Substitutions in a minibinder against a bacterial ABC transporter domain

The starting design is a helical, 78-residue minibinder that lies against a bacterial ABC transporter domain-containing protein, mainly through two helices. Each variant's structure and change in binding are computed, not measured.

Target sequence: MIHISDLTFSWPGQSNPTLQIKDLQIKTGERLFLHGPSGSGKSTLLSLLAGIQCAQQGNIKILNEDLSALNDAKRDKFRADHIGTIFQNFNLLPYLSPIDNVVLGCNFSKRRQANLKTEGATATSQATRLLAELGLDENTQHRAVNELSIGQQQRVAAARAFIGQPELIIADEPTSALDADNRDIFIKQLFEQAQQYQATILFVSHDVSLAPLFDRKVSLAEINGASL

Starting binder sequence: EKNIKKEYKIILKFLEKFADDGDPDDLAKDKEFQKVVKKISTEDLEYFIKVFSDIIGSGSEGITEFFKELLRMIKKRR

Here is the predicted structure of the unmutated complex.
């Protein structure tokens, strides 16, 4: 699924790299836990994997596509087609309903729309099903998302990430605002969705107590030569 | 308590229409689009652009031109 080789990345104007990663591989369908202390380059790595940033050296291959060989427009299209992201701050449009927010995940990707058609679904029908399976009851589907609890907004963001069956789900500190019981429930629900669609999960958190739930744990501090 | 749900839905409809290489001159001259955008605060427009950049980016020429027009209208407010 993912293969990082000889990666070096520096922010503009900095002589010291933020990331130096010799090798990182993630298998298709794997549920990977990535952890590191604040400032270890977690957000930087995620921006590279999402194709928002481009590394100066090395290769990032996702689905056998070398992102470092793509221009900005092609990386944006690759992200829209193949990567669902659950943001720490959710990035929801606050006046719209849960369904209205969720369908944004697929409405601008011809690939995700084709996946819906193959399954016999519409954007609305899959959004409704995803929200229900992620524990958002029917009453909340009529309210603006800014009127929902933090946990409910998180579930809307997760449904948006999954809609149209992207192959990779990146979750960036998605449980930081949840208590322990709600964290475990949410992670279980994520795993059930990923298994149904055979998605790969990259879960980023500073909370190492969550690591036993995952197939593998990777410490960014141990693989990042720049953090020495 | 100003709810801009209707305005957001109209802008989303324009974005969907222009995602497949819509004509940017038509967008700049569209009275409904110009009127709706004027009803939305600068802060809410900037957040809308941020959300779409994070989720979709500017992967098509139509989307790029749509965001250029929104940014131009925001700059006119200042």

Binder helix 1 runs from the target's P94–L96 loop past D100 and L104 to F108. Binder helix 4 covers target F87, N91 and L93 and also reaches F108, while the following loop meets target D76. Each variant is built on and compared with the baseline, the best design so far.

Variant 1. I4Y+F52H changes the binder's N-terminal loop, where I4 rests on target Y95, and helix 4, where F52 contacts target L104 and F108. For this variant, the predicted strength of binding persists, and the baseline stands. Y4 keeps the Y95 contact, but the more polar H52 only grazes its neighbours. A new hydrogen bond from binder D44 to target Y95 may offset the lost packing.

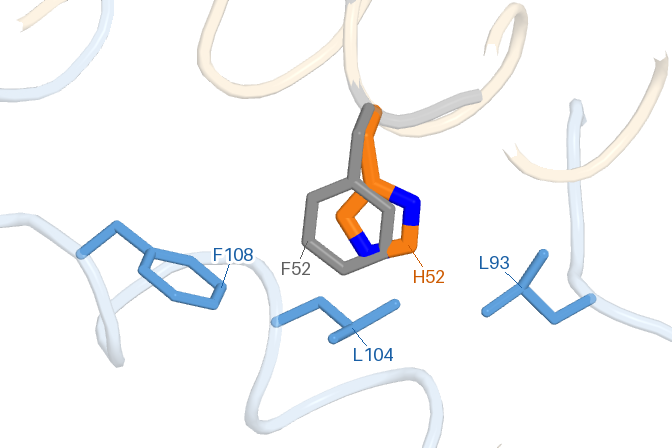
F52H beside target L93, L104 and F108, with the old side chain gray, the new one orange and target residues blue. The close-ups each come from a single predicted structure, whose polar contacts are dashed; the discussion ignores those that don't recur across predictions.

Variant 2. I4V+K9L shortens the side chain on target Y95 and replaces the helix 1 lysine that forms a salt bridge with target D100. The binder ends up with about the same predicted binding, so neither substitution is kept. V4 still reaches Y95, and L9 lies against target L96, suggesting that a nonpolar contact can stand in for the charge pair.

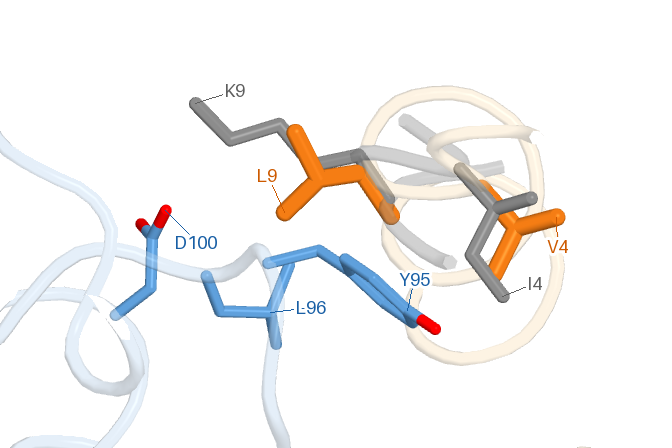
K9L and I4V with target Y95, L96 and D100.

Variant 3. Y8E+E16D alters helix 1, where Y8 covers target P94, Y95 and L96 and E16 leans on target F108. Benchmarked against the baseline, it ranks far lower for predicted binding and is dropped. E8 loses P94, and the shorter D16 hardly reaches F108. Replacing a ring with a charge on a largely nonpolar patch is probably costly, although either substitution could contribute.

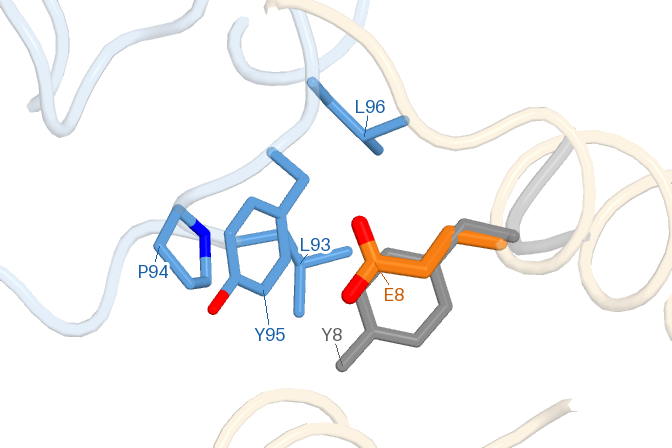
Y8E with target L93, P94, Y95 and L96.

Variant 4. E16I+Y47L replaces the glutamate on target F108 and a helix 4 tyrosine that contacts target L93 and P94 and hydrogen-bonds to the L92 backbone. Predicted binding strength shrinks, and the baseline stays. I16 touches target N107 and F108, while L47 retains only P94. Leucine's side chain cannot donate a hydrogen bond, which may explain the decline.

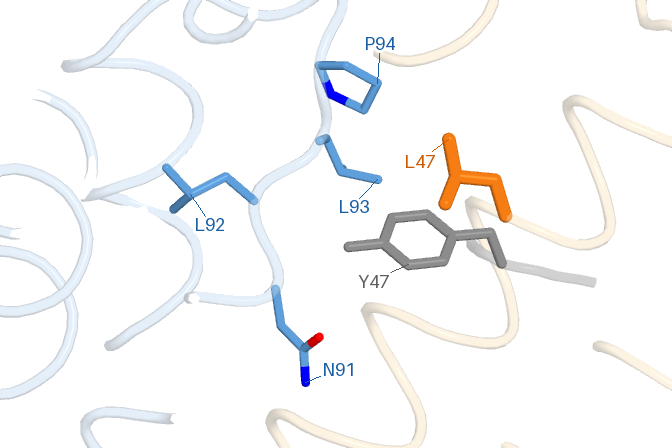
Y47L with target N91, L92, L93 and P94.

Variant 5. K2L+I4V changes two N-terminal residues, K2 brushing target Y95 and I4 resting on it. As for this pair, the binder ends up binding worse in the prediction, and it is set aside. V4 keeps its contact, while L2 has no stable partner. Since I4V was tolerated in variant 2, suspicion falls on K2L, but the contacts explain little.

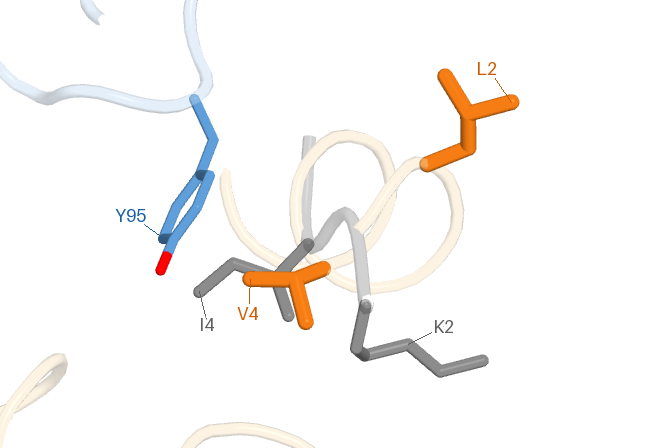
I4V and K2L near target Y95.

Variant 6. A19Y+I55V enlarges a helix 1 alanine that scarcely reaches target F108 and trims a helix 4 isoleucine lying against target R160. Against the baseline, it ranks higher for predicted binding and becomes the new baseline. Y19 now packs against F108 and V55 retains R160, although binder F52 loses target L104. The added ring contact is a plausible cause, but the two substitutions are not tested separately.

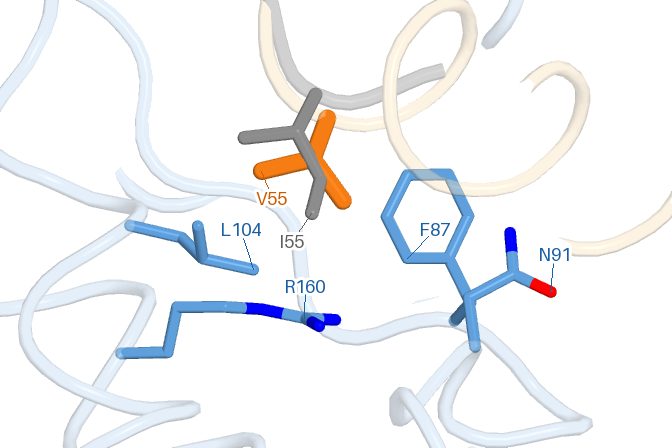
I55V with target F87, N91, L104 and R160.

Variant 7. K2L+D54A replaces the lysine near target Y95 and the helix 4 aspartate that contacts target F87 and hydrogen-bonds to N91. Computed binding strength falls sharply, so the baseline holds. L2 again finds no partner, and A54 keeps only F87. Binder K50 and S53 also lose hydrogen bonds to target N91 and R79. The aspartate probably organizes this polar cluster, though K2L may share the cost.

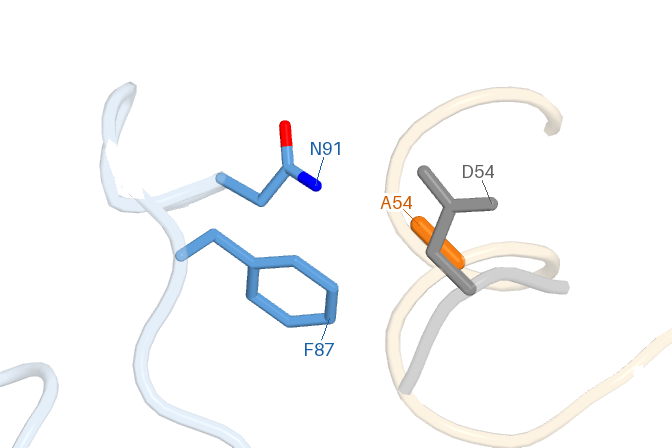
D54A with target F87 and N91.

Variant 8. D20E+Y47W lengthens a loop aspartate at the edge of target K110 and enlarges the ring on target P94 and the L92 backbone. The binder is predicted to bind about as well as before, and the baseline is unchanged. E20 makes no lasting contact. W47 preserves both interactions and adds target N91. Together with variant 4, this suggests that position 47 suits a ring able to donate a hydrogen bond.

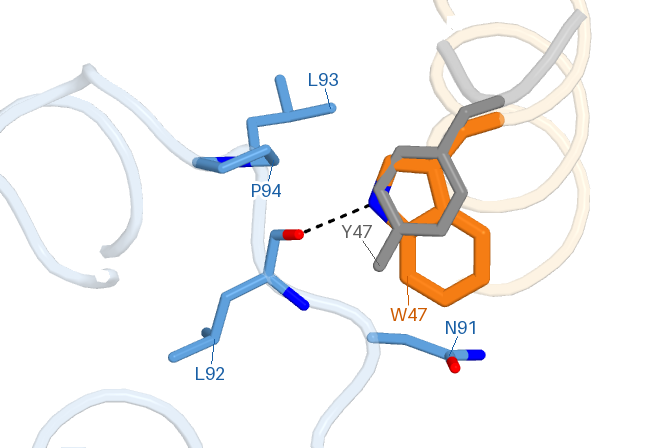
Y47W with target N91, L92, L93 and P94.

Variant 9. K5R+S58Y changes the helix 1 lysine lying on target Y95 and L96 and a loop serine whose backbone hydrogen-bonds to target D76. This variant ranks above the baseline for predicted binding and replaces it. R5 keeps the packing and adds hydrogen bonds to the backbone of target Y95 and H142, while Y58 retains the D76 bond. Binder D54 gains a backbone bond to target R79, and binder Y8 shifts toward Y95. Arginine's several donor groups offer the likeliest explanation, although S58Y may contribute.

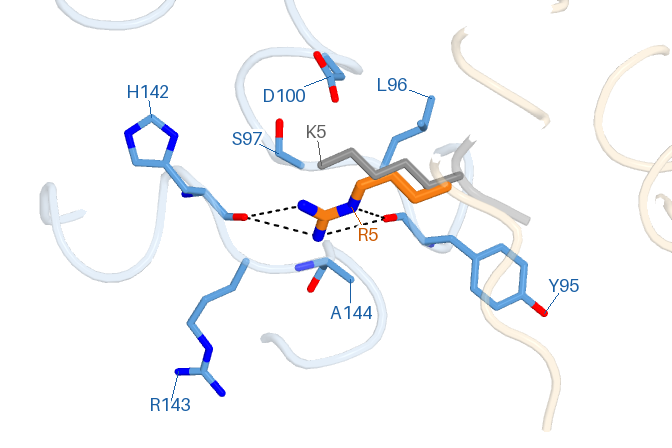
K5R with target Y95, L96, D100 and H142.

Variant 10. D25E+I56V alters a helix 2 residue with no steady target contact and a helix 4 isoleucine on target F108. For this variant, predicted binding weakens, and it is not kept. E25 remains unengaged and V56 still touches F108, but the pose shifts, and binder L12 and L15 lose target L104 and F108, respectively. The smaller valine may support this hydrophobic cluster less well.

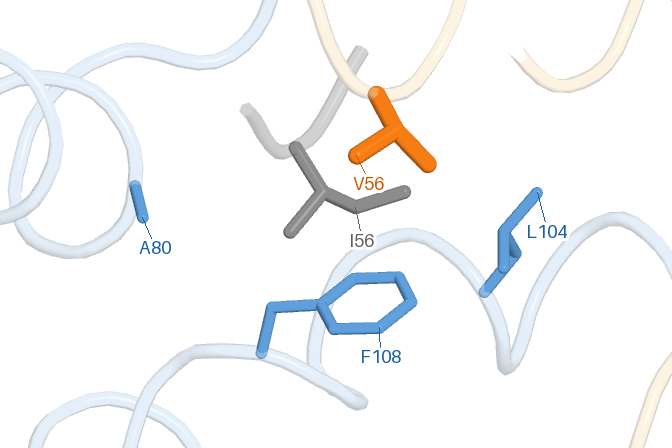
I56V with target A80, L104 and F108.

Variant 11. Y8W+F66L enlarges the ring on target Y95 and L96 and replaces a helix 5 phenylalanine outside the interface. The binder ends up with poorer predicted binding, leaving the baseline in place. W8 keeps both partners, L66 has none, and binder I56 gains target L104. These contacts do not account for the decline.

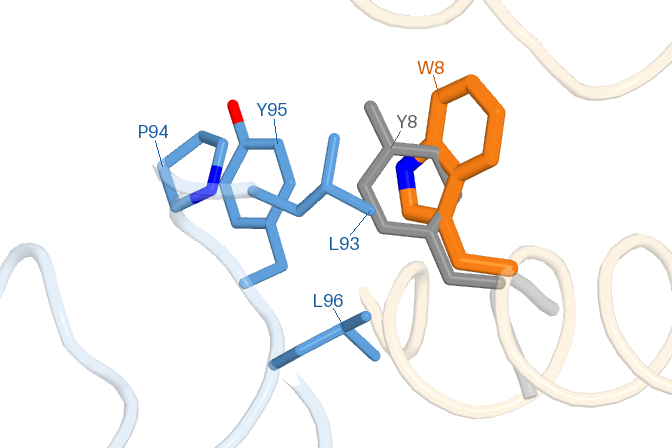
Y8W with target L93, P94, Y95 and L96.

Variant 12. Y8W+R77N pairs the same substitution at target Y95 and L96 with another at a noncontacting helix 5 position. Benchmarked against the baseline, it ranks lower for predicted binding and is discarded. W8 again keeps its contacts, and N77 makes none. Two declines sharing Y8W suggest that tryptophan fits less well than tyrosine, though it is never tested alone.

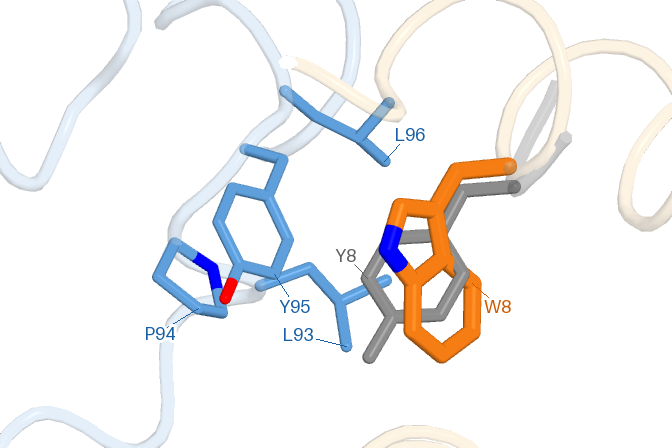
Y8W in this variant, beside target L93, P94, Y95 and L96.

Variant 13. D20K+I56L reverses the charge of D20, which now forms a salt bridge with target K110, and reshapes the side chain on target F108. Predicted binding strength declines, and the baseline remains. K20 loses the bridge, while L56 leaves F108 for target L104 and R160, and binder V55 loses R160. Charge repulsion and disturbed packing are both plausible causes.

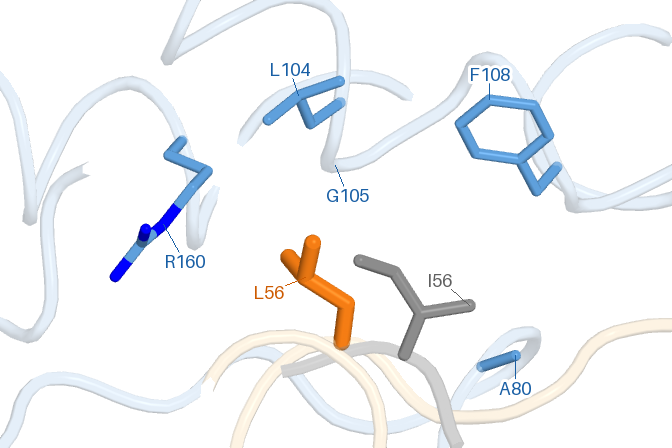
I56L with target A80, L104, F108 and R160.

Variant 14. L15N+V55T puts polar groups in helix 1, where L15 contacts target F108, and helix 4, where V55 contacts target F87 and R160. The binder is predicted to bind far worse, and both substitutions are dropped. T55 keeps its partners and adds a hydrogen bond to target N91, but N15 disengages, and three hydrogen bonds elsewhere disappear. Losing the nonpolar cover on F108 is probably the larger cost.

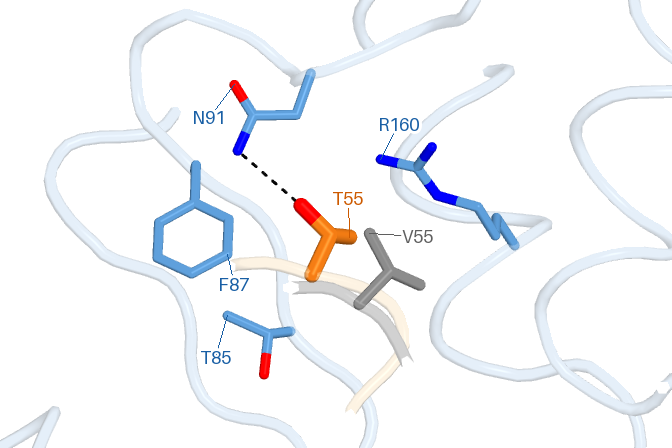
V55T with target T85, F87, N91 and R160.

Variant 15. Y8R+I63M replaces the tyrosine on target Y95 and L96 and a helix 5 isoleucine that grazes target F108. It ranks far below the baseline for predicted binding and is not adopted. M63 remains peripheral, while R8 keeps only Y95. The pose shifts, and binder R5 loses target L96 and H142. As in variant 3, a charge at position 8 appears poorly suited to this patch.

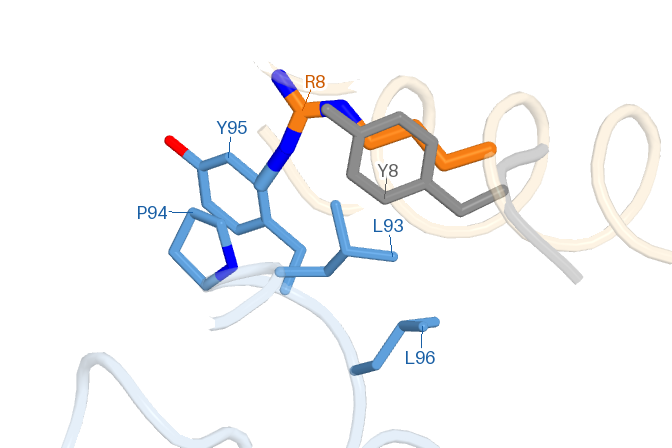
Y8R with target L93, P94, Y95 and L96.

Variant 16. F48W+G57A enlarges a helix 4 ring on target L93 and adds a methyl group to a loop glycine near target D76 and R79. Predicted binding strength drops steeply, and the baseline stands. W48 reaches target L93, P94 and L96 and hydrogen-bonds to the P94 backbone, while the A57 backbone bonds to R79. However, the pose shifts, separating binder R5 from target Y95 and binder D20 from target K110. Extra bulk or reduced loop flexibility may force the move.

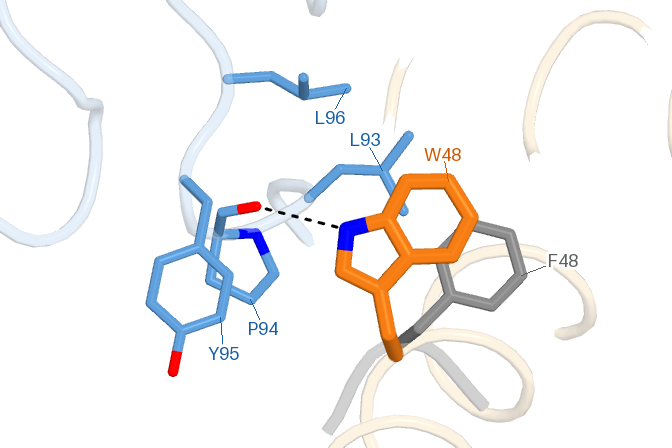
F48W with target L93, P94, Y95 and L96, the old binder laid onto the new pose.

The best design is variant 9, carrying K5R+A19Y+I55V+S58Y. Its interface is modelled with confidence, and its predicted binding exceeds that of the start.

Final binder sequence: EKNIRKEYKIILKFLEKFYDDGDPDDLAKDKEFQKVVKKISTEDLEYFIKVFSDVIGYGSEGITEFFKELLRMIKKRR

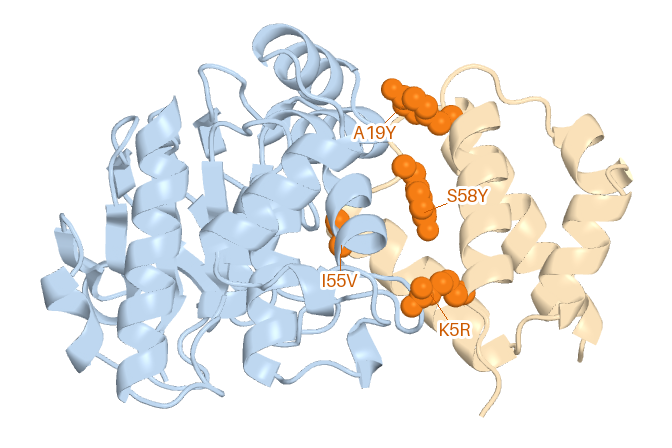
The final complex, with the target pale blue, the binder pale orange and side chains that differ from the start as orange spheres.

Although every substitution was tested in a pair, the predictions favor a consistent arrangement. At the target's L92–L96 loop, they favor binder R5 for backbone hydrogen bonds, tyrosine at 8, phenylalanine at 48, and tyrosine or tryptophan at 47. Around target F108, they favor nonpolar cover from binder L15, Y19 and I56, with D20 nearby to pair with target K110. Near target F87 and N91, they favor binder D54 beside a nonpolar residue such as V55. Binder positions 4, 9 and 52 appear more tolerant. The predictions argue against charge or tryptophan at 8, a polar residue at 15, removing the hydrogen-bonding groups at 47 or 54, and added bulk that gains local contacts while displacing the binder.